Student: What surface of the target does this antibody Fv cover?

Tutor: A mostly helical patch of bacterial D-aminoacyl-tRNA deacylase, where charged side chains lie among hydrophobic ones, plus an adjoining loop. The structures and binding effects, however plausible, are computed rather than measured.

Student: Here is the target: MKIVVQRSLQSSVTVNNEVVGTIPKGMVLLVCMEKSDTDQSVQKAAEKILNLRIFSDSEGRMNENISKSGGEILAVSQFTLSWPGKKGNRPSFDNSMEPELANNFFEKFCNLLERSIVVKKGIFGENMQVTIGNDGPVTFFLEF

And the starting design: VH: EVQLVESGGGLVQPGGSLRLSCAASEFTLSDYAISWVRQAPGKGLEWVSVIAIAGQTKYADSVKGRFTISRDSSKNTLYLQMNSLRAEDTAVYYCARADQLDGMDYWGQGTLVTVSS VL: DIQMTQPPSPLFASVGDRVTITCRASQSILLELAWYQQKPGKAPKLLIYKADNLQSGVPSRFSGSGSETEFTLTISSLQPDDFATYYCQQYLTLRDTFGQGTKVEIK

Computed backbone of the complex, before any changes:
Amino acid sequence: MKIVVQRSLQSSVTVNNEVVGTIPKGMVLLVCMEKSDTDQSVQKAAEKILNLRIFSDSEGRMNENISKSGGEILAVSQFTLSWPGKKGNRPSFDNSMEPELANNFFEKFCNLLERSIVVKKGIFGENMQVTIGNDGPVTFFLEF
Amino acid sequence: EVQLVESGGGLVQPGGSLRLSCAASEFTLSDYAISWVRQAPGKGLEWVSVIAIAGQTKYADSVKGRFTISRDSSKNTLYLQMNSLRAEDTAVYYCARADQLDGMDYWGQGTLVTVSS
Amino acid sequence: DIQMTQPPSPLFASVGDRVTITCRASQSILLELAWYQQKPGKAPKLLIYKADNLQSGVPSRFSGSGSETEFTLTISSLQPDDFATYYCQQYLTLRDTFGQGTKVEIK
């Protein structure tokens, strides 16, 4: 399971010229489910995201998690993260989980987050325009 | 010790309204997800509504648009505003506290709502 | 919504019996399942959380097992106090759902 985390100000997802998800601040998550992923991968990922200390405290240090910062999560499925990029120039997504199963795992991941934080989502399988107000910039690539 | 005490139940005509209260003691309501769960006479448990830690609300389809869950931090009290009541809303209404990682560990005693002509 | 299915009620048993109650989810709920005991005129009582964790103060004759879609509550040696109705509940989603309940009655 691969996640790109971007600390975010205002961010949104648009489908067919309509905003389908927006957050004023928090994190944007680009989430890839891979063939080897399990329910344990999803549980570990959700726990890590909720406890990630990337928000500024009163001293300006990255010490606070998303709950403490009052942020929200914008989660977007991104199967193209499955390509390692080491060979050739045409992307191949052989390690990506089958779409129906990937959607089920993505929803389980979002459900775990939503117990603690407001979660907004894109639309799985649609062409999306994702506007990301990266705050920092601060970006992490995490694997589970 | 942790306690939840429901009140506000009673007899009401179809189309009427009631507001249920759930007073919490020995814990802060906003640190937990708090749910309303109902049980019709001789029937099983039915989830009605939740307010999550971050304040997001969800409703069962059978009550959506008619019921509103809310909380008042200054009174440490949960509310359920029930409008457009129907005969099928007749039940004992429980409030229940849920930890993030646990089930509903504390329940109130329930308050009876009867919707009848 | 995630549907939770329990076996038909009642389940007849005698004191000392090993009692097994099953619960099936319509889709995977990971380990996010709880078991409750309810006696007439009383609020439900949490027995098991996270599928197999015994709540404090619950007798050790109660145990839980399972994951994903298939879950089991077991009473190793039924006691007179255990004649009650048992509910499973998923809490993976904020839209919780309960099984219809399984009543354990004296044979």

How do they meet?

Tutor: Numbering is sequential along each chain; HC and LC mark the binder's heavy and light chains, and unprefixed residues are the target's. LC Leu30 and LC Leu92 lie against Leu112 and its neighbours, LC Leu94 against Glu114 and Arg115, and HC Ala54 against Ile117.

Student: Do HC I34M and HC Q56K reduce affinity for the target?

Tutor: Yes, predicted affinity falls sharply. HC Gln56, in CDR-H2, hydrogen-bonds to the backbone of Glu114 and Ile117, while HC Ile34, in CDR-H1, has no lasting contact. The variant cannot be placed reliably, so the cause is unclear.

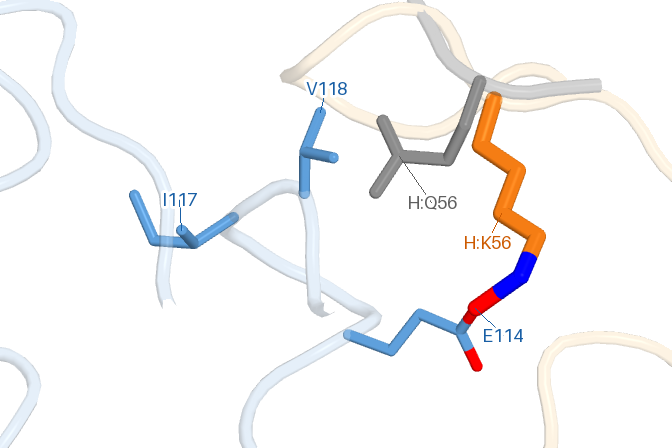
HC Q56K near Glu114, Ile117 and Val118, with the old side chain gray, the new one orange and target residues blue. Throughout, dashed lines are the polar contacts of just the one model drawn; the description keeps to bonds found in a majority of the models.

Student: Does HC L29I weaken or strengthen binding?

Tutor: Neither; predicted binding is about steady, so the starting design stays. Neither isomer engages the target from this CDR-H1 position. Elsewhere, LC Ser28 switches its hydrogen bond from Asp39 to Lys108.

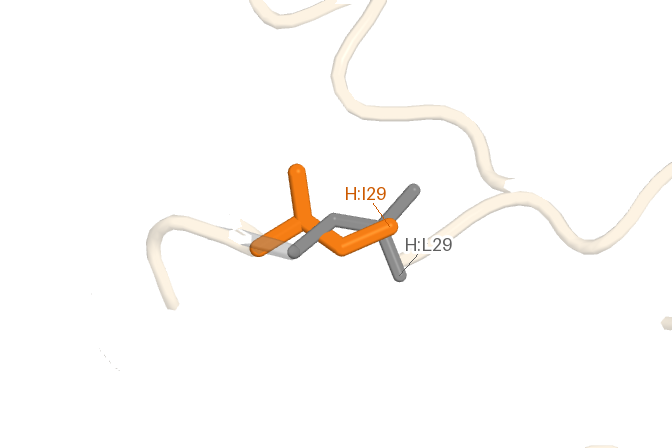
HC L29I, with no target residue close enough to draw.

Student: Is binding lower or higher after HC A54S and HC Q56Y?

Tutor: Lower, as modelled. A polar serine may suit Ile117 less than alanine does, and tyrosine may not reproduce glutamine's backbone bonds, but the variant's position is too uncertain to tell.

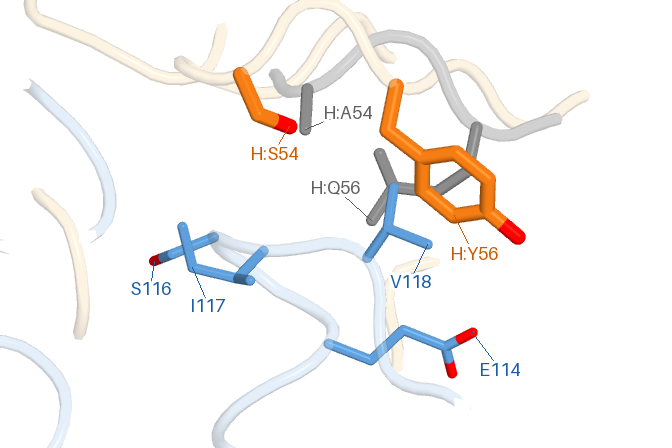
HC Q56Y and HC A54S beside Glu114, Ser116, Ile117 and Val118.

Student: Do HC A54N and HC Q100E reduce affinity?

Tutor: Yes, the predicted loss is large. HC Gln100, in CDR-H3, hydrogen-bonds to Ser116; glutamate removes its donor group and adds charge, while asparagine puts polarity beside Ile117. Either could hurt, but no dependable arrangement emerges.

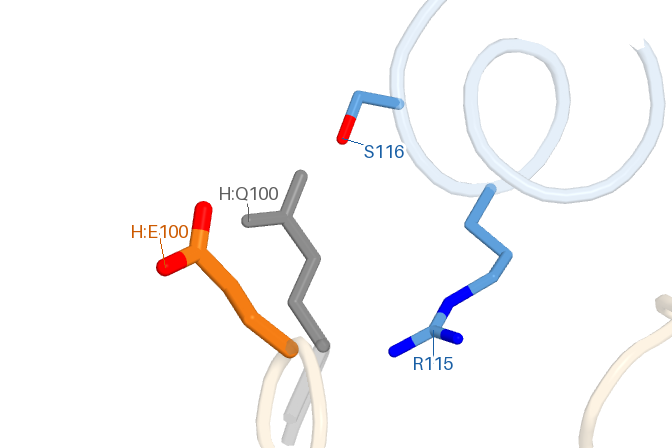
HC Q100E laid onto the earlier design's pose, near Arg115 and Ser116.

Student: Do HC Q56K and LC E32M weaken or strengthen binding?

Tutor: They strengthen predicted binding, giving the best design so far. In CDR-L1, LC Glu32 only grazes Gln43, whereas methionine rests on Leu112, plausibly a good hydrophobic match. HC Lys56 gives up glutamine's backbone bonds. Meanwhile HC Gln100 moves its hydrogen bond from Ser116 to Asn51, HC Ile53 meets Ser116, and HC Leu101 meets Glu47. Neither substitution can take sole credit.

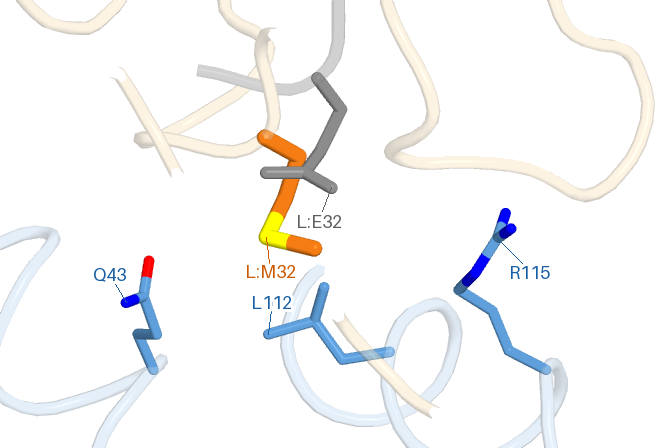
LC E32M with Gln43, Leu112 and Arg115.

Student: Is binding lower or higher after HC Q100H?

Tutor: Predicted binding is lower than for the best design so far. Glutamine bonds to Asn51 and, through its backbone, to Arg115. Histidine instead touches and hydrogen-bonds to Ser116, apparently a poor exchange.

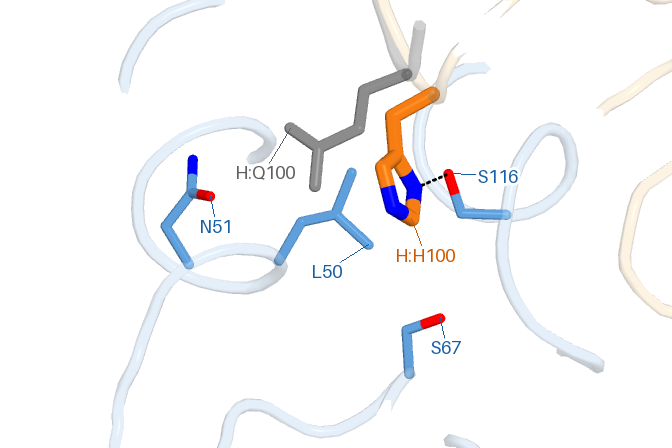
HC Q100H among Leu50, Asn51, Ser67 and Ser116.

Student: Does HC A33L reduce affinity?

Tutor: No, it raises predicted affinity and is kept. Alanine at this CDR-H1 position makes no stable contact; leucine reaches Arg115, whose long side chain offers hydrocarbon surface as well as charge. HC Ile53 gains a backbone-to-backbone bond with Arg115. These gains seem to outweigh losing that arginine's salt bridge to LC Asp96 and its bond to the LC Thr93 backbone.

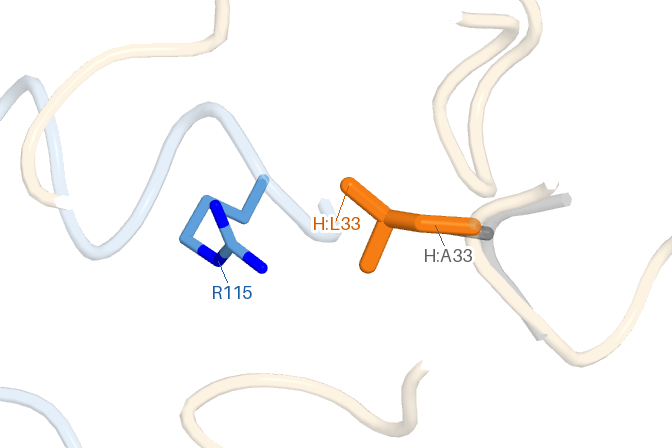
HC A33L beside Arg115.

Student: Does HC I34M alone weaken or strengthen binding?

Tutor: Neither; computed binding hardly moves, and it is not kept. Neither side chain holds a target contact. Both substitutions from the first trial thus appear tolerated in other settings, leaving their joint result unexplained.

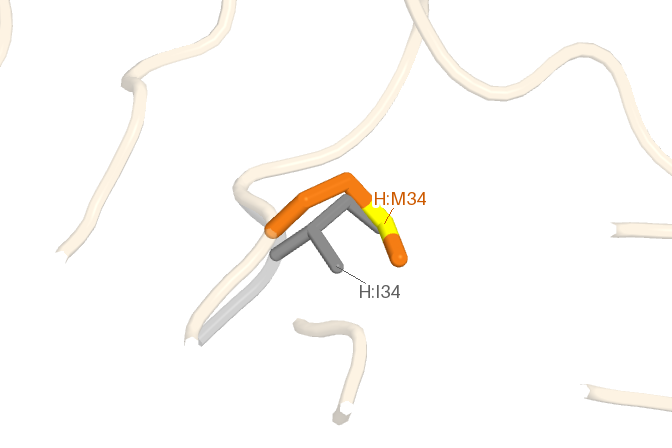
HC I34M, with no target residue within drawing range.

Student: Is binding lower or higher after HC L29I and LC D96S?

Tutor: Higher in the prediction, and both carry forward. LC Asp96, in CDR-L3, now only brushes Arg115, and neither new residue engages the target. However, the HC Asp102 backbone gains a bond to Arg115, and LC Leu94 settles against Glu114. HC L29I was neutral earlier, which points toward the serine, though the background differs.

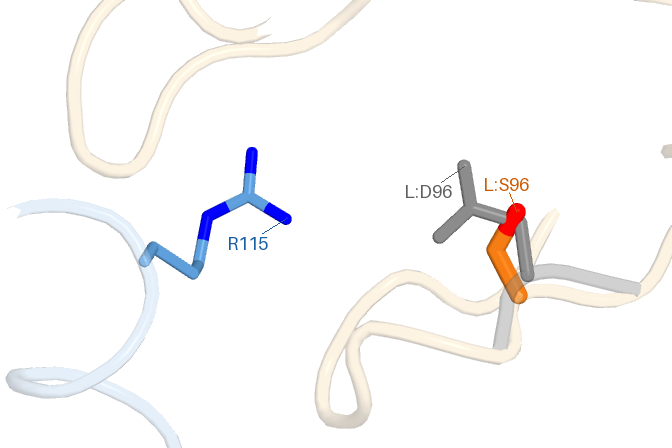
LC D96S near Arg115.

Student: Do HC L101I and LC Y91G reduce affinity?

Tutor: Yes, modelled affinity drops greatly. In CDR-H3, HC Leu101 covers Ala46, Glu47, Leu50 and Leu112; isoleucine loses Ala46 and Leu50 while reaching Arg115. In CDR-L3, glycine keeps LC Tyr91's backbone bond to Arg115 but has no ring to lay against it. Lost packing at either site could be responsible.

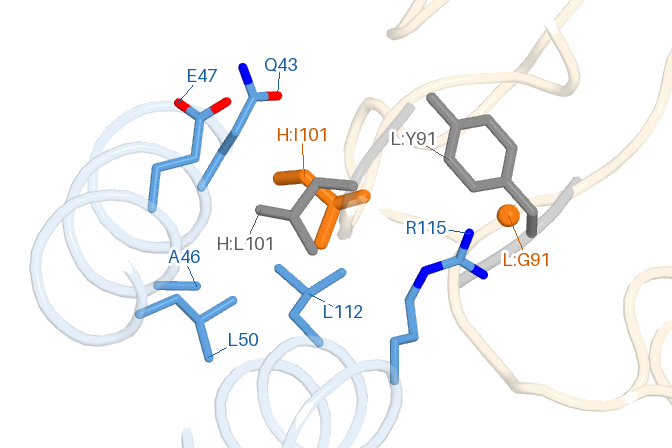
HC L101I and LC Y91G with Ala46, Glu47, Leu50, Leu112 and Arg115.

Student: Does LC L94Y weaken or strengthen binding?

Tutor: It greatly weakens predicted binding. This CDR-L3 leucine fits against Glu114 and Arg115. A rigid, larger ring may fit poorly there, although the variant has no trustworthy placement to confirm that.

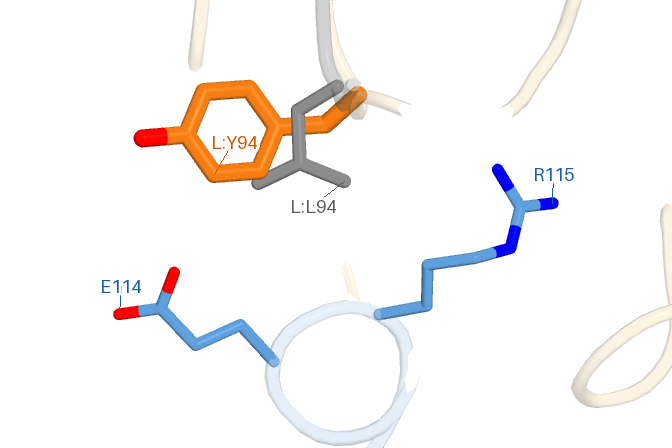
LC L94Y beside Glu114 and Arg115.

Student: Is binding lower or higher after HC Q100L and LC Y91R?

Tutor: Much lower, as computed. HC Leu100 lacks glutamine's Asn51 bond and Leu50 contact. LC Arg91 replaces tyrosine's packing against Arg115 with a nearby positive charge, probably repulsive. Both backbones still bond to Arg115, suggesting that the side chains matter.

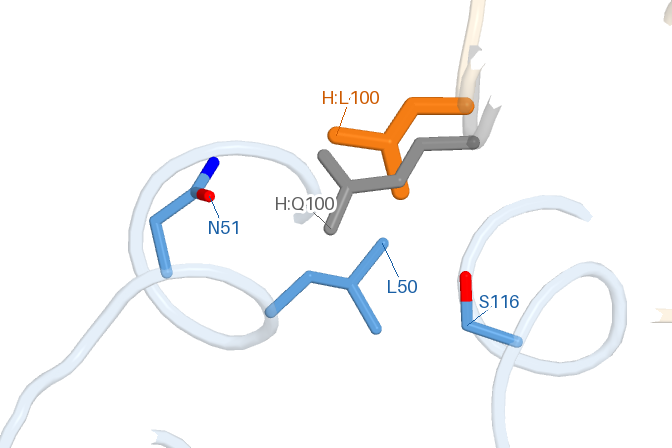
HC Q100L with Leu50, Asn51 and Ser116.

Student: Do HC M104F and LC N53T reduce affinity?

Tutor: No, expected affinity rises, and both join the best design so far. These CDR-H3 and CDR-L2 positions have no persistent target contact before or after, so the contacts do not explain the gain.

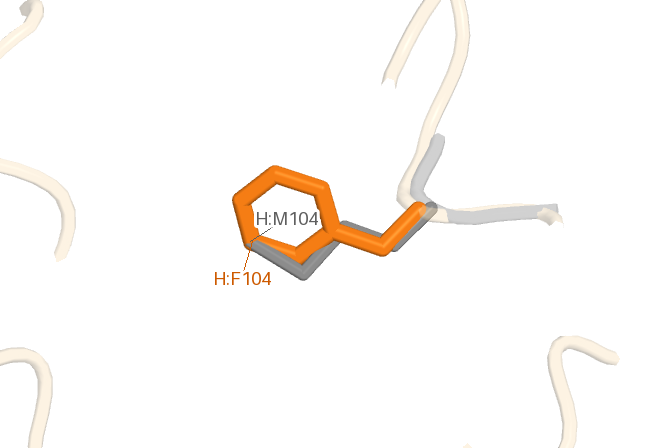
HC M104F, with no target residue near enough to show.

Student: Does HC K56H weaken or strengthen binding?

Tutor: Neither; it is predicted to stay about level, and lysine remains. By now HC Lys56 forms a salt bridge with Glu114. Histidine instead bonds to that residue's backbone and lies against Glu114, Ile117 and Val118, seemingly an even trade.

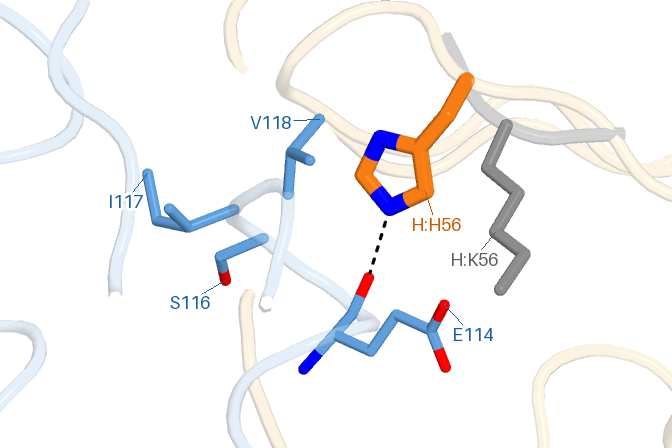
HC K56H beside Glu114, Ser116, Ile117 and Val118.

Student: Is binding lower or higher after HC Q100R and LC L94Y?

Tutor: Far lower, by prediction. HC Arg100 keeps the Asn51 bond and adds one to the Leu50 backbone; LC Tyr94 keeps leucine's partners and bonds to the Glu114 backbone. But HC Ala52 and HC Ile53 lose their hold on Arg115, and HC Ala54 leaves Ile117. The larger side chains may displace CDR-H2.

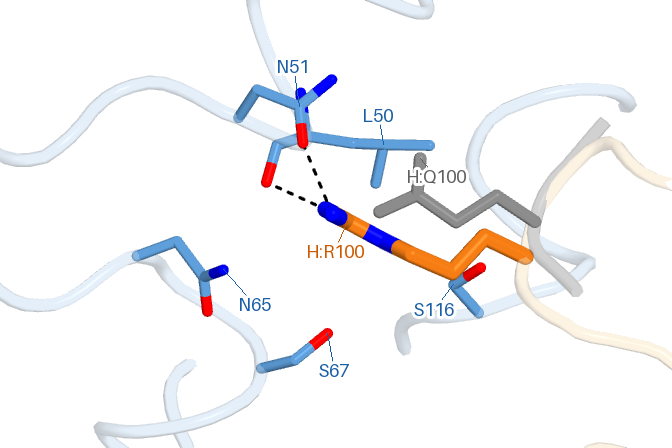
HC Q100R among Leu50, Asn51, Asn65, Ser67 and Ser116.

Student: Do HC L33S and LC L94H reduce affinity?

Tutor: Yes, the computed reduction is severe. Serine loses HC Leu33's contact with Arg115. LC His94 still touches Arg115 but swaps packing against Glu114 for a bond to its backbone. The same CDR-H2 contacts disappear, suggesting that a new hydrogen bond cannot make up for the lost fit.

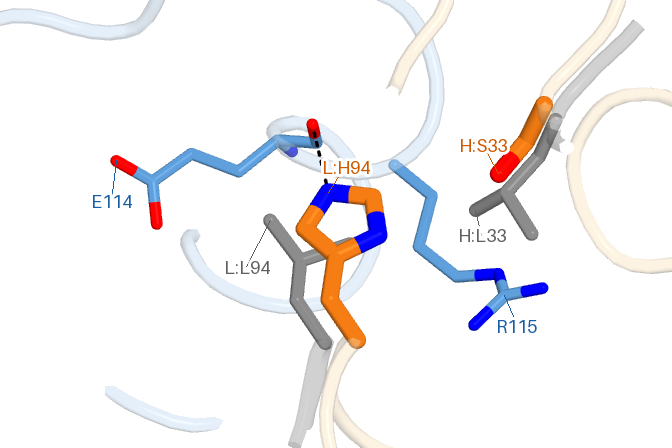
LC L94H and HC L33S around Glu114 and Arg115.

Student: Do HC K56F and HC L101G weaken or strengthen binding?

Tutor: They are predicted to weaken it drastically. Phenylalanine cannot form lysine's salt bridge to Glu114, and glycine removes the side chain lying on Glu47 and Leu112. Since histidine replaces that salt bridge without evident cost, glycine is the likelier suspect, but it is not isolated and the variant's geometry is unresolved.

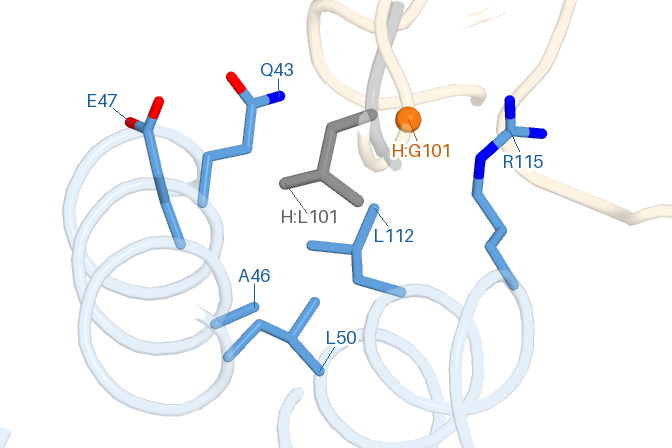
HC L101G with Ala46, Glu47, Leu50 and Leu112.

Student: Which design is best overall?

Tutor: The one carrying HC L29I, A33L, Q56K and M104F with LC E32M, N53T and D96S. It is predicted to bind far better than the start, with a confidently modelled interface: VH: EVQLVESGGGLVQPGGSLRLSCAASEFTISDYLISWVRQAPGKGLEWVSVIAIAGKTKYADSVKGRFTISRDSSKNTLYLQMNSLRAEDTAVYYCARADQLDGFDYWGQGTLVTVSS VL: DIQMTQPPSPLFASVGDRVTITCRASQSILLMLAWYQQKPGKAPKLLIYKADTLQSGVPSRFSGSGSETEFTLTISSLQPDDFATYYCQQYLTLRSTFGQGTKVEIK

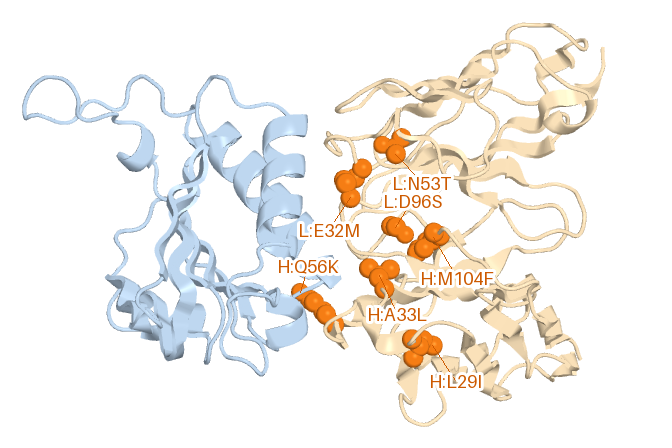
The final complex, with the target pale blue, the binder pale orange and side chains that differ from the start as orange spheres.

Student: What does this target want from a binder?

Tutor: The predictions favor surrounding Arg115 with uncharged packing from HC Leu33, HC Ala52, LC Tyr91 and LC Leu94, while the backbones of HC Ile53, HC Gln100, HC Asp102 and LC Tyr91 hydrogen-bond to it. They also favor hydrophobic cover for Leu112 from LC Met32, LC Leu92 and HC Leu101, and glutamine at HC 100 to reach Asn51. Beside Glu114, HC 56 accepts lysine or histidine.

They disfavor tyrosine at LC 94 and histidine at HC 100. Less certainly, because those substitutions come in pairs, they argue against other replacements of HC Gln100, shrinking HC Leu101 or LC Tyr91, placing positive charge beside Arg115, and gaining hydrogen bonds at the expense of CDR-H2's fit.